The target is a zinicin-like metallopeptidase from Actinomycetota. Its binding site spans an exposed strand edge, the loop that follows it, and neighboring helices bearing both hydrophobic and charged side chains.

Target sequence: MAIFGERARSRHGRGPRSNPRGVSSIHSMDRNRLFVDSAQDVMAYLMETRPDLMTGLRVDMALLPAGDIPLGGDGRWSISRPKRHVIVYRLPIERLTRLHKQDDWHRRNNIETTVIEAIADLLAMDPYDLAPGRYFPHA

The starting design is a 76-residue minibinder with a short strand and three helices: MFFFSFFPSFSIIQYEYEEGKLTPKEAEEKLEAYLENIDRWIKELEKDGDDDDDLEDLREEREGAEDFLREVRKKQ

Co-folded model of the target and the binder:
Amino acid sequence: MAIFGERARSRHGRGPRSNPRGVSSIHSMDRNRLFVDSAQDVMAYLMETRPDLMTGLRVDMALLPAGDIPLGGDGRWSISRPKRHVIVYRLPIERLTRLHKQDDWHRRNNIETTVIEAIADLLAMDPYDLAPGRYFPHA
Amino acid sequence: MFFFSFFPSFSIIQYEYEEGKLTPKEAEEKLEAYLENIDRWIKELEKDGDDDDDLEDLREEREGAEDFLREVRKKQ
Repeated sequence: MAIFGERARSRHGRGPRSNPRGVSSIHSMDRNRLFVDSAQDVMAYLMETRPDLMTGLRVDMALLPAGDIPLGGDGRWSISRPKRHVIVYRLPIERLTRLHKQDDWHRRNNIETTVIEAIADLLAMDPYDLAPGRYFPHA
Repeated sequence: MFFFSFFPSFSIIQYEYEEGKLTPKEAEEKLEAYLENIDRWIKELEKDGDDDDDLEDLREEREGAEDFLREVRKKQ
């Protein structure tokens, strides 16, 4: 087995600190920004193309689900039909879809696809019917 | 028309508790369940080996939720 990882990851204090704290904070902010921007883009698309369906519908974003609540999409979102409310969860989305090996376009598409699926779940409709010009789950 | 927010997950519990919609016991139970979920995710990310950025986010979330849980427990 390699004594280390690498990148001068010579095991010199590689213990619990593989990254400086500041780097971790900066990286997390970038992932949050990409996630928010992608969700906002698909919401703008749906408001323009399906205003009839989007009336009174809210989408919020969080890191992880709170407590024991019903989840959809293999833990990636929760919905409340009485409130017309969707919450999407960044970590389940990014970990279940394996975004770490993709460029920005594929990362955004995976986030947009998930948001479309979550809204389609709330509305009890096929995501292809909700967003025919934007839903590319196999790209 | 849309309300986009990116918020700590326990903040919903905190808001409801501060509004008087949850008793201290109810808030405690929800926070304990949330902390169990965070601990499961930390365990999973530690197995992956390259998750220091997300682990820092989770540890910050965990610290905030623990601090609030201690506050809630003082009210009993």

All structures and binding outcomes here are computed predictions, not measurements. At the start, binder S5 and F7 pair with the target strand through backbone hydrogen bonds to M61, while the binder's helices cover target L63 to G67 and reach R31, R90, L91 and R95.

Trial 1. Predicted binding by the F6L/D57N variant resembles that of the starting design, which remains the running best. On the binder strand, leucine keeps the phenylalanine's contacts with target N32, V36, M61 and A62 but does not reach R90. In the third helix, N57 trades a salt bridge with target R90 for a hydrogen bond to S28, and the binder shifts.

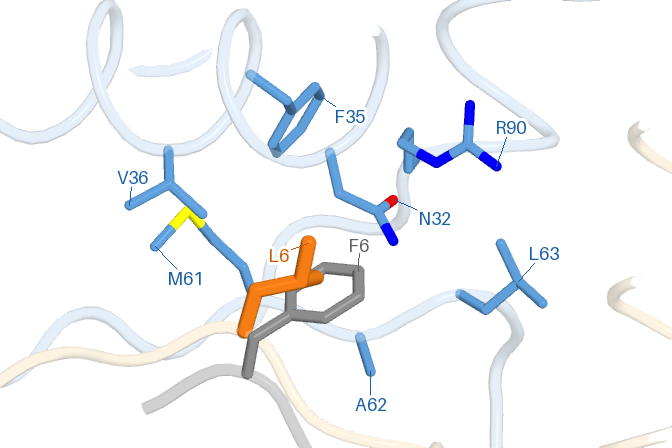
F6L near target N32, V36, M61 and R90, with the old side chain gray, the new one orange and target residues blue. In every panel, a dashed line is a polar contact in that particular model; the discussion ignores those that don't recur across predictions.

Trial 2. Under F3N/D53N/D54E, the modelled affinity hardly moves. Binder N3 meets target R58, N53 still rests on target H27, and E54 preserves the salt bridges to target R31 and R90. Keeping the negative charge at 54 may explain the tolerance, although the pose changes.

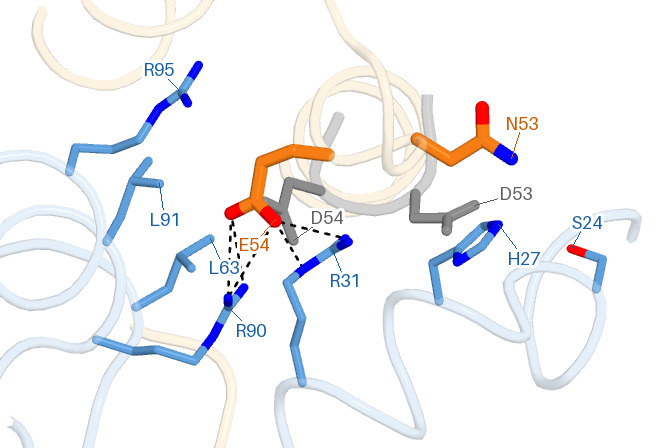
D54E and D53N beside target H27, R31 and R90.

Trial 3. The D52L/D54R change is roughly neutral for predicted binding. Binder position 52 has no lasting contact in either form. R54 gives up the bridges to target R31 and R90 but pairs with target E94 as the binder repositions. This patch carries both charges, which may let it accept either sign.

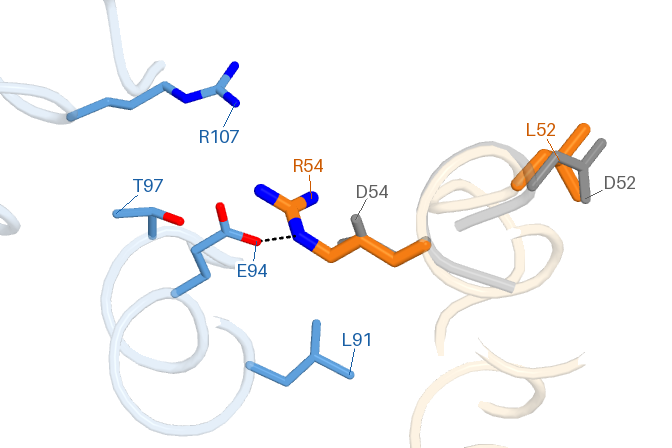
D54R and D52L near target L91 and E94, with the old binder laid onto the new pose.

Trial 4. When F4P/F7R is introduced, predicted binding improves, making this the running best. In the binder's opening loop, P4 retains the phenylalanine's packing against target A39, Q40, M43 and V59, though not M61. R7 keeps the backbone pairing and forms a salt bridge with target D60, where F7 only packed. A positive partner plausibly suits that acid better, but the swaps arrive together and the pose also shifts.

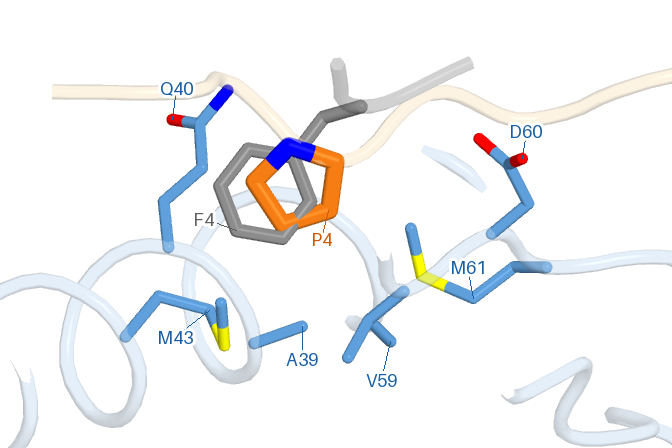
F4P against target A39, Q40, M43 and V59.

Trial 5. Computed binding by the R7F/W41F variant trails that of the running best. Restoring binder F7 adds contact with target I87 but removes the D60 salt bridge. In the second helix, F41 still covers target L64 and L91 but lacks tryptophan's reach to P92 and R95. The result fits a useful charge at position 7 without isolating it.

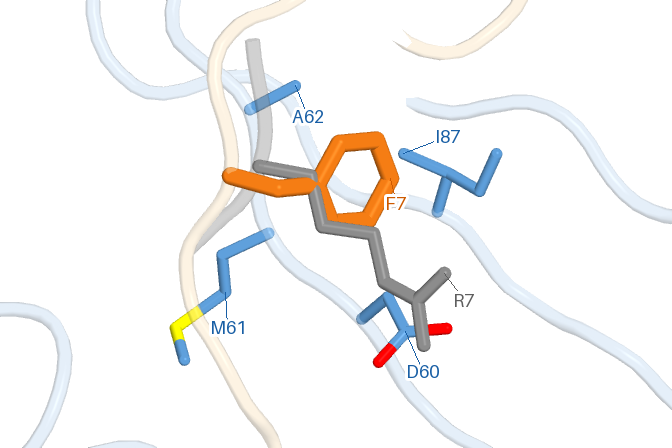
R7F beside target D60, M61 and I87.

Trial 6. Under S5Q/R7K/S9D, the expected affinity moves downward. Binder K7 preserves the salt bridge, but Q5 loses serine's hydrogen bond to target D60, and D9 loses the one to the backbone of target L64. The serines look the likelier source of the drop, since each fits a small hydroxyl close against the target.

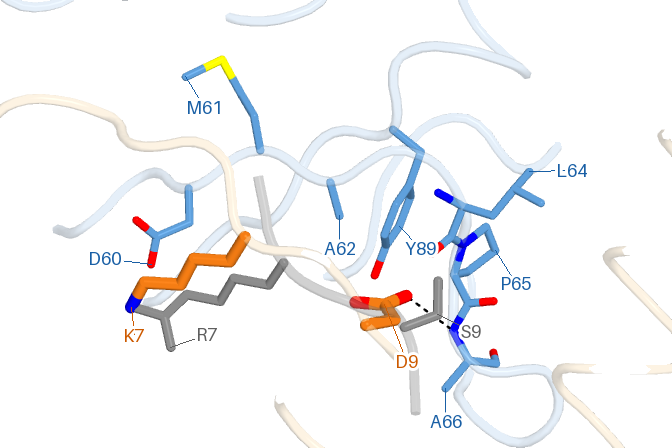
R7K and S9D along target D60, M61, L64 and A66.

Trial 7. The F3H/I12F change helps predicted binding, and both swaps are carried forward. Binder position 3 only grazes the target before and after. In the first helix, I12 scarcely reaches target I87, whereas F12 lies across D60, H85 and I87. The larger ring probably contributes by covering more of the target's sheet.

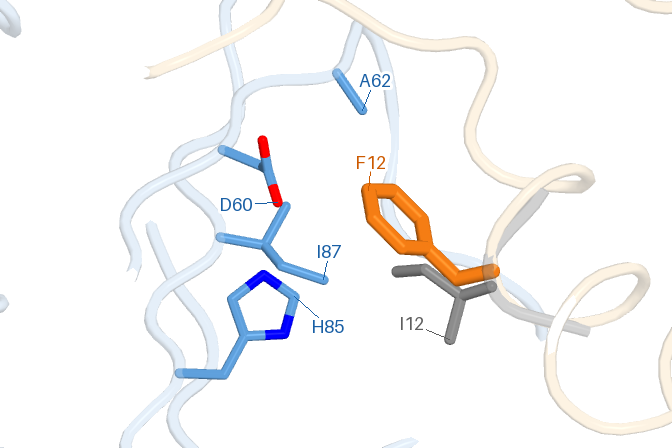
I12F over target D60, H85 and I87, with the old binder laid onto the new pose.

Trial 8. When F6R/S11E enters the running best, modelled binding is weakened. Binder F6 nestles among target N32, F35, V36, M61, A62, L63 and R90, while R6 keeps only M61 and the binder moves. Position 11 of the binder makes no lasting contact either way. A charged side chain seems poorly suited to this largely hydrophobic pocket.

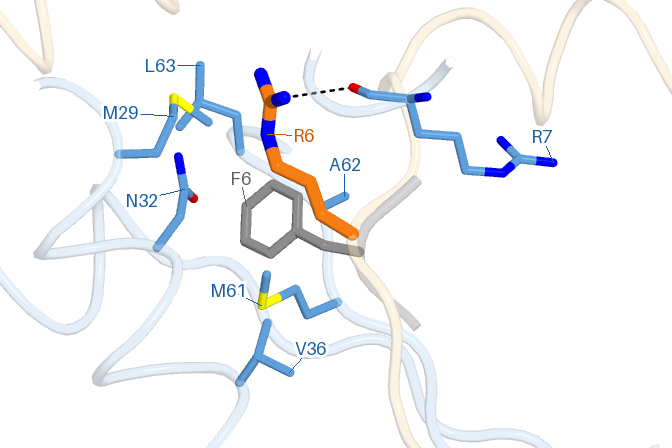
F6R near target N32, V36, M61 and L63.

Trial 9. Predicted binding by the F12L/D53H/L55D variant falls short of the running best. In a shifted pose, binder L12 leaves target D60, H85 and I87 for I69. H53 loses aspartate's packing around target S24, H27 and S28 and its hydrogen bond to the S25 backbone. Either loss could matter, while binder position 55 has no steady contact in either form.

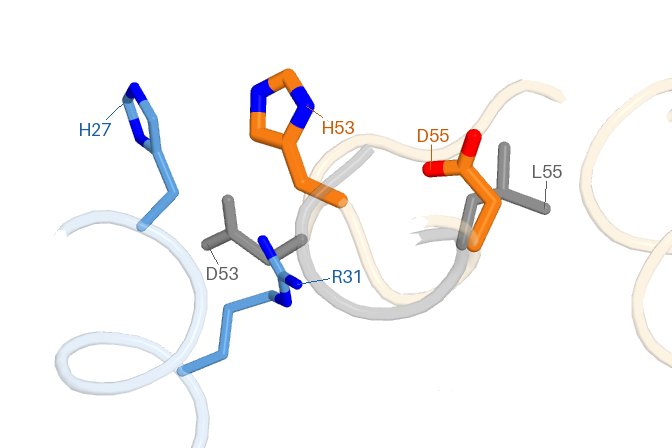
D53H and L55D with target H27 and R31, the old binder laid onto the new pose.

Trial 10. Under F2A/S9E, the computed affinity falls. Binder A2 touches target R58 and abandons M43 and M47, flexible nonpolar partners for an aromatic ring. E9 meets target P65 and Y89 but loses serine's hydrogen bond to the L64 backbone. Both swaps may contribute.

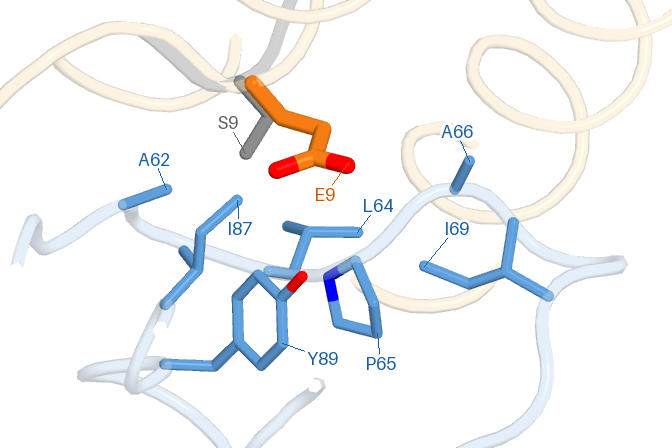
S9E beside target L64, P65 and Y89.

Trial 11. The F6Q/D48Q/D52A change badly hurts predicted binding. Binder Q48 gains a hydrogen bond to target R95, and A52 gives up only a glancing touch on target S24. Q6, like arginine earlier, retains just M61 of the target pocket, so lost aromatic packing is the likeliest cause.

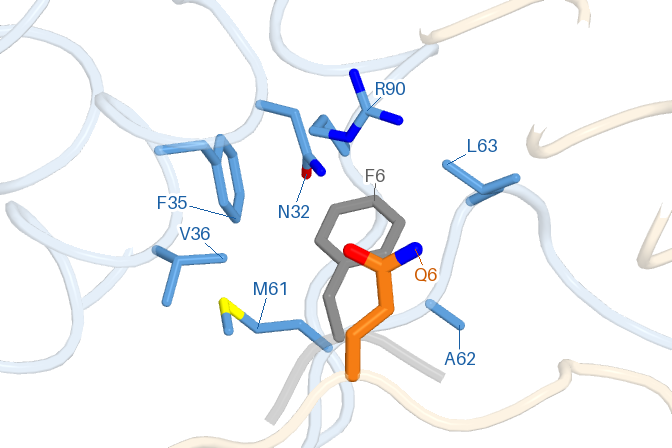
F6Q among target N32, F35, V36, M61 and L63.

Trial 12. When D54F alone is introduced, modelled binding is weakened. The ring lies against target R90, L91 and E94 but cannot replace aspartate's salt bridges to R31 and R90. Since variants carrying glutamate or arginine here hold level, the position appears to favor a side chain that can pair with a nearby charge.

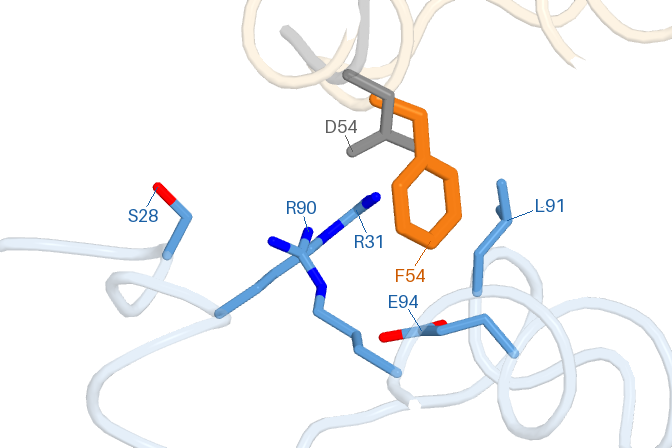
D54F amid target R31, R90, L91 and E94.

Trial 13. Expected binding by the F2L/E61R variant trails far behind the running best. Binder L2 leaves target M43 and M47, while P4 loses target A39 and Q40 and S5 loses its bond to target D60. Binder R61 touches target L63 just as glutamate does. The contacts suggest a loosened N-terminal segment, though the charge reversal may also cost something.

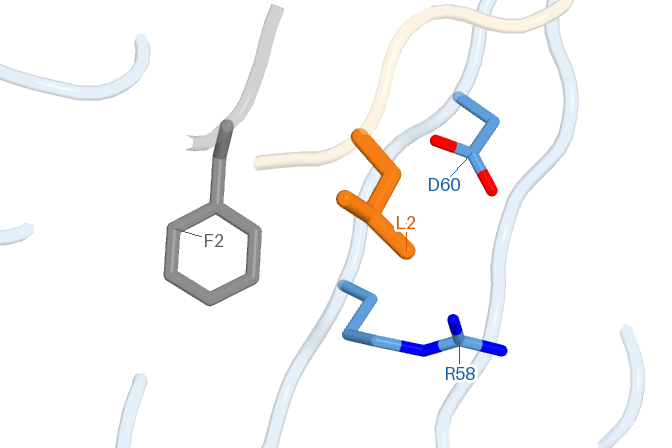
F2L near target R58 and D60, with the old binder laid onto the new pose.

Trial 14. Under L45Y/D52P, the predicted affinity stays about level, and neither swap is kept. Binder position 45 goes from brushing target R95 to brushing L91, and P52 loses a faint contact with target S24. Both positions seem peripheral in this design.

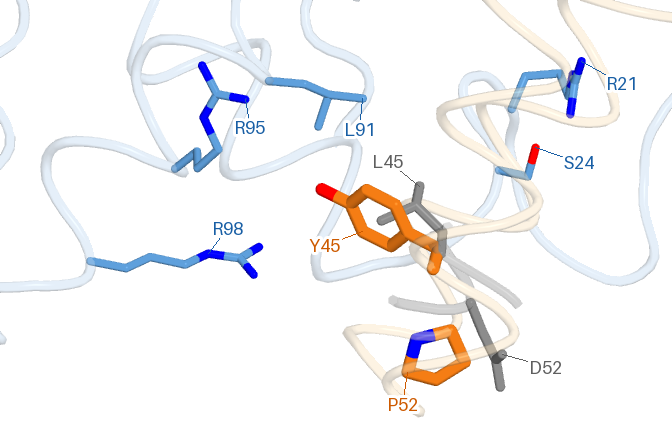
L45Y and D52P near target S24, L91 and R95.

Trial 15. The D57E change helps computed binding and joins the running best. Glutamate keeps the salt bridge to target R90, moves its hydrogen bond from S28 to N32, and adds packing against L63. One extra methylene apparently gives the binder a better reach without sacrificing the charge.

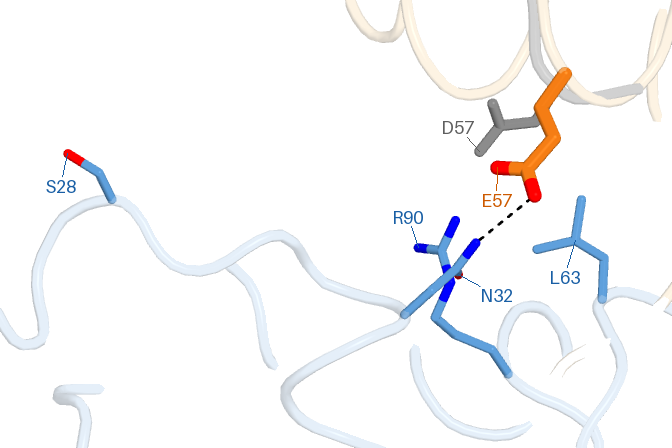
D57E among target S28, N32, L63 and R90.

Trial 16. When M1S/Y34H/W41Y is introduced, predicted binding improves, and all three swaps are kept. Where binder Y34 rests on target A66, H34 packs along L64, A66 and G67 and hydrogen-bonds to the backbone of P65 and G67. Y41 keeps target L64 and L91 but loses P92 and R95, and S1 only skims the surface. Histidine's polar fit to the loop is a plausible source of the gain, though it is not tested alone.

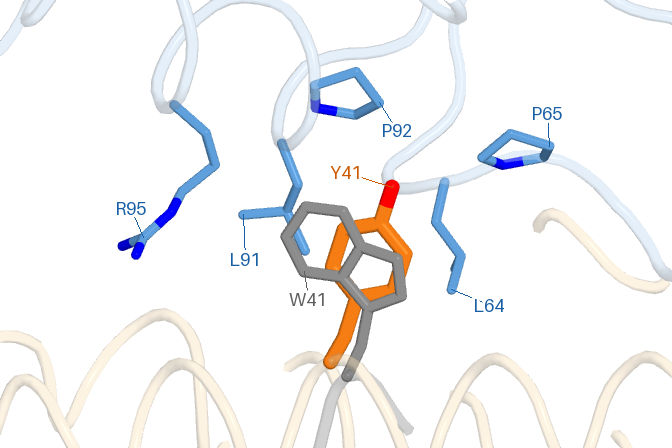
W41Y beside target L64, L91, P92 and R95.

Trial 17. Modelled binding by the L58Q variant falls far below that of the running best. Binder L58 sits against target L63, L64 and L91. Glutamine loses L64, the pose shifts, and binder Y41 parts from target L91. A polar amide probably pays heavily for leaving water to sit among leucines.

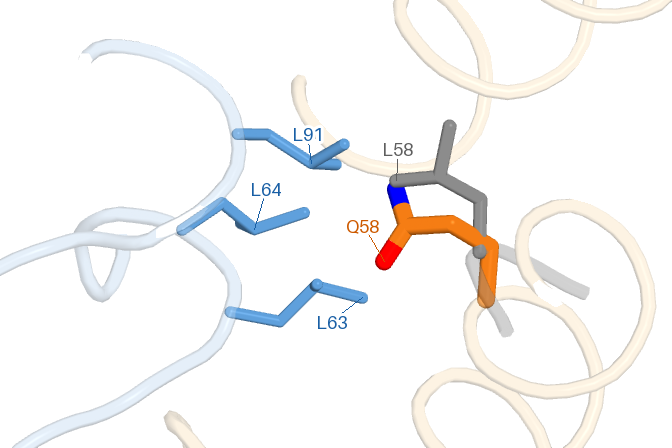
L58Q against target L63, L64 and L91.

The best design overall is that of trial 16, which carries M1S/F3H/F4P/F7R/I12F/Y34H/W41Y/D57E and is predicted to bind far better than the start, with a confidently modelled interface.

Final sequence: SFHPSFRPSFSFIQYEYEEGKLTPKEAEEKLEAHLENIDRYIKELEKDGDDDDDLEELREEREGAEDFLREVRKKQ

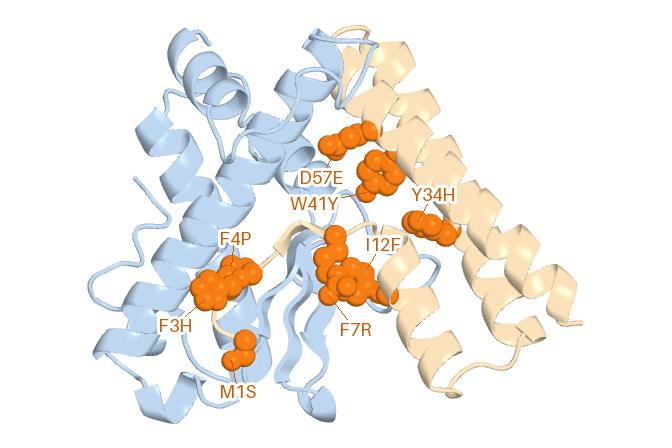
The final complex, target pale blue and binder pale orange, with side chains that differ from the start as orange spheres.

The predictions favor a binder whose strand pairs with target M61, flanked by hydrophobic anchors: F2 on target M43 and M47, F6 in the pocket around target V36, F12 on target H85 and I87, and L58 among target L63, L64 and L91. Of these, only L58 is tested by a lone swap.

Around the anchors, they favor glutamate at binder 57 reaching target N32 and R90, and a charged residue at binder 54. With less certainty, because the swaps come in groups, they favor serines at binder 5 and 9, proline at 4 together with arginine at 7 beside target D60, and histidine at 34 against the target loop's backbone. They argue against polar residues at binder 6 or 58, smaller side chains at 2 or 12, acids at 9, and phenylalanine in place of the charge at 54.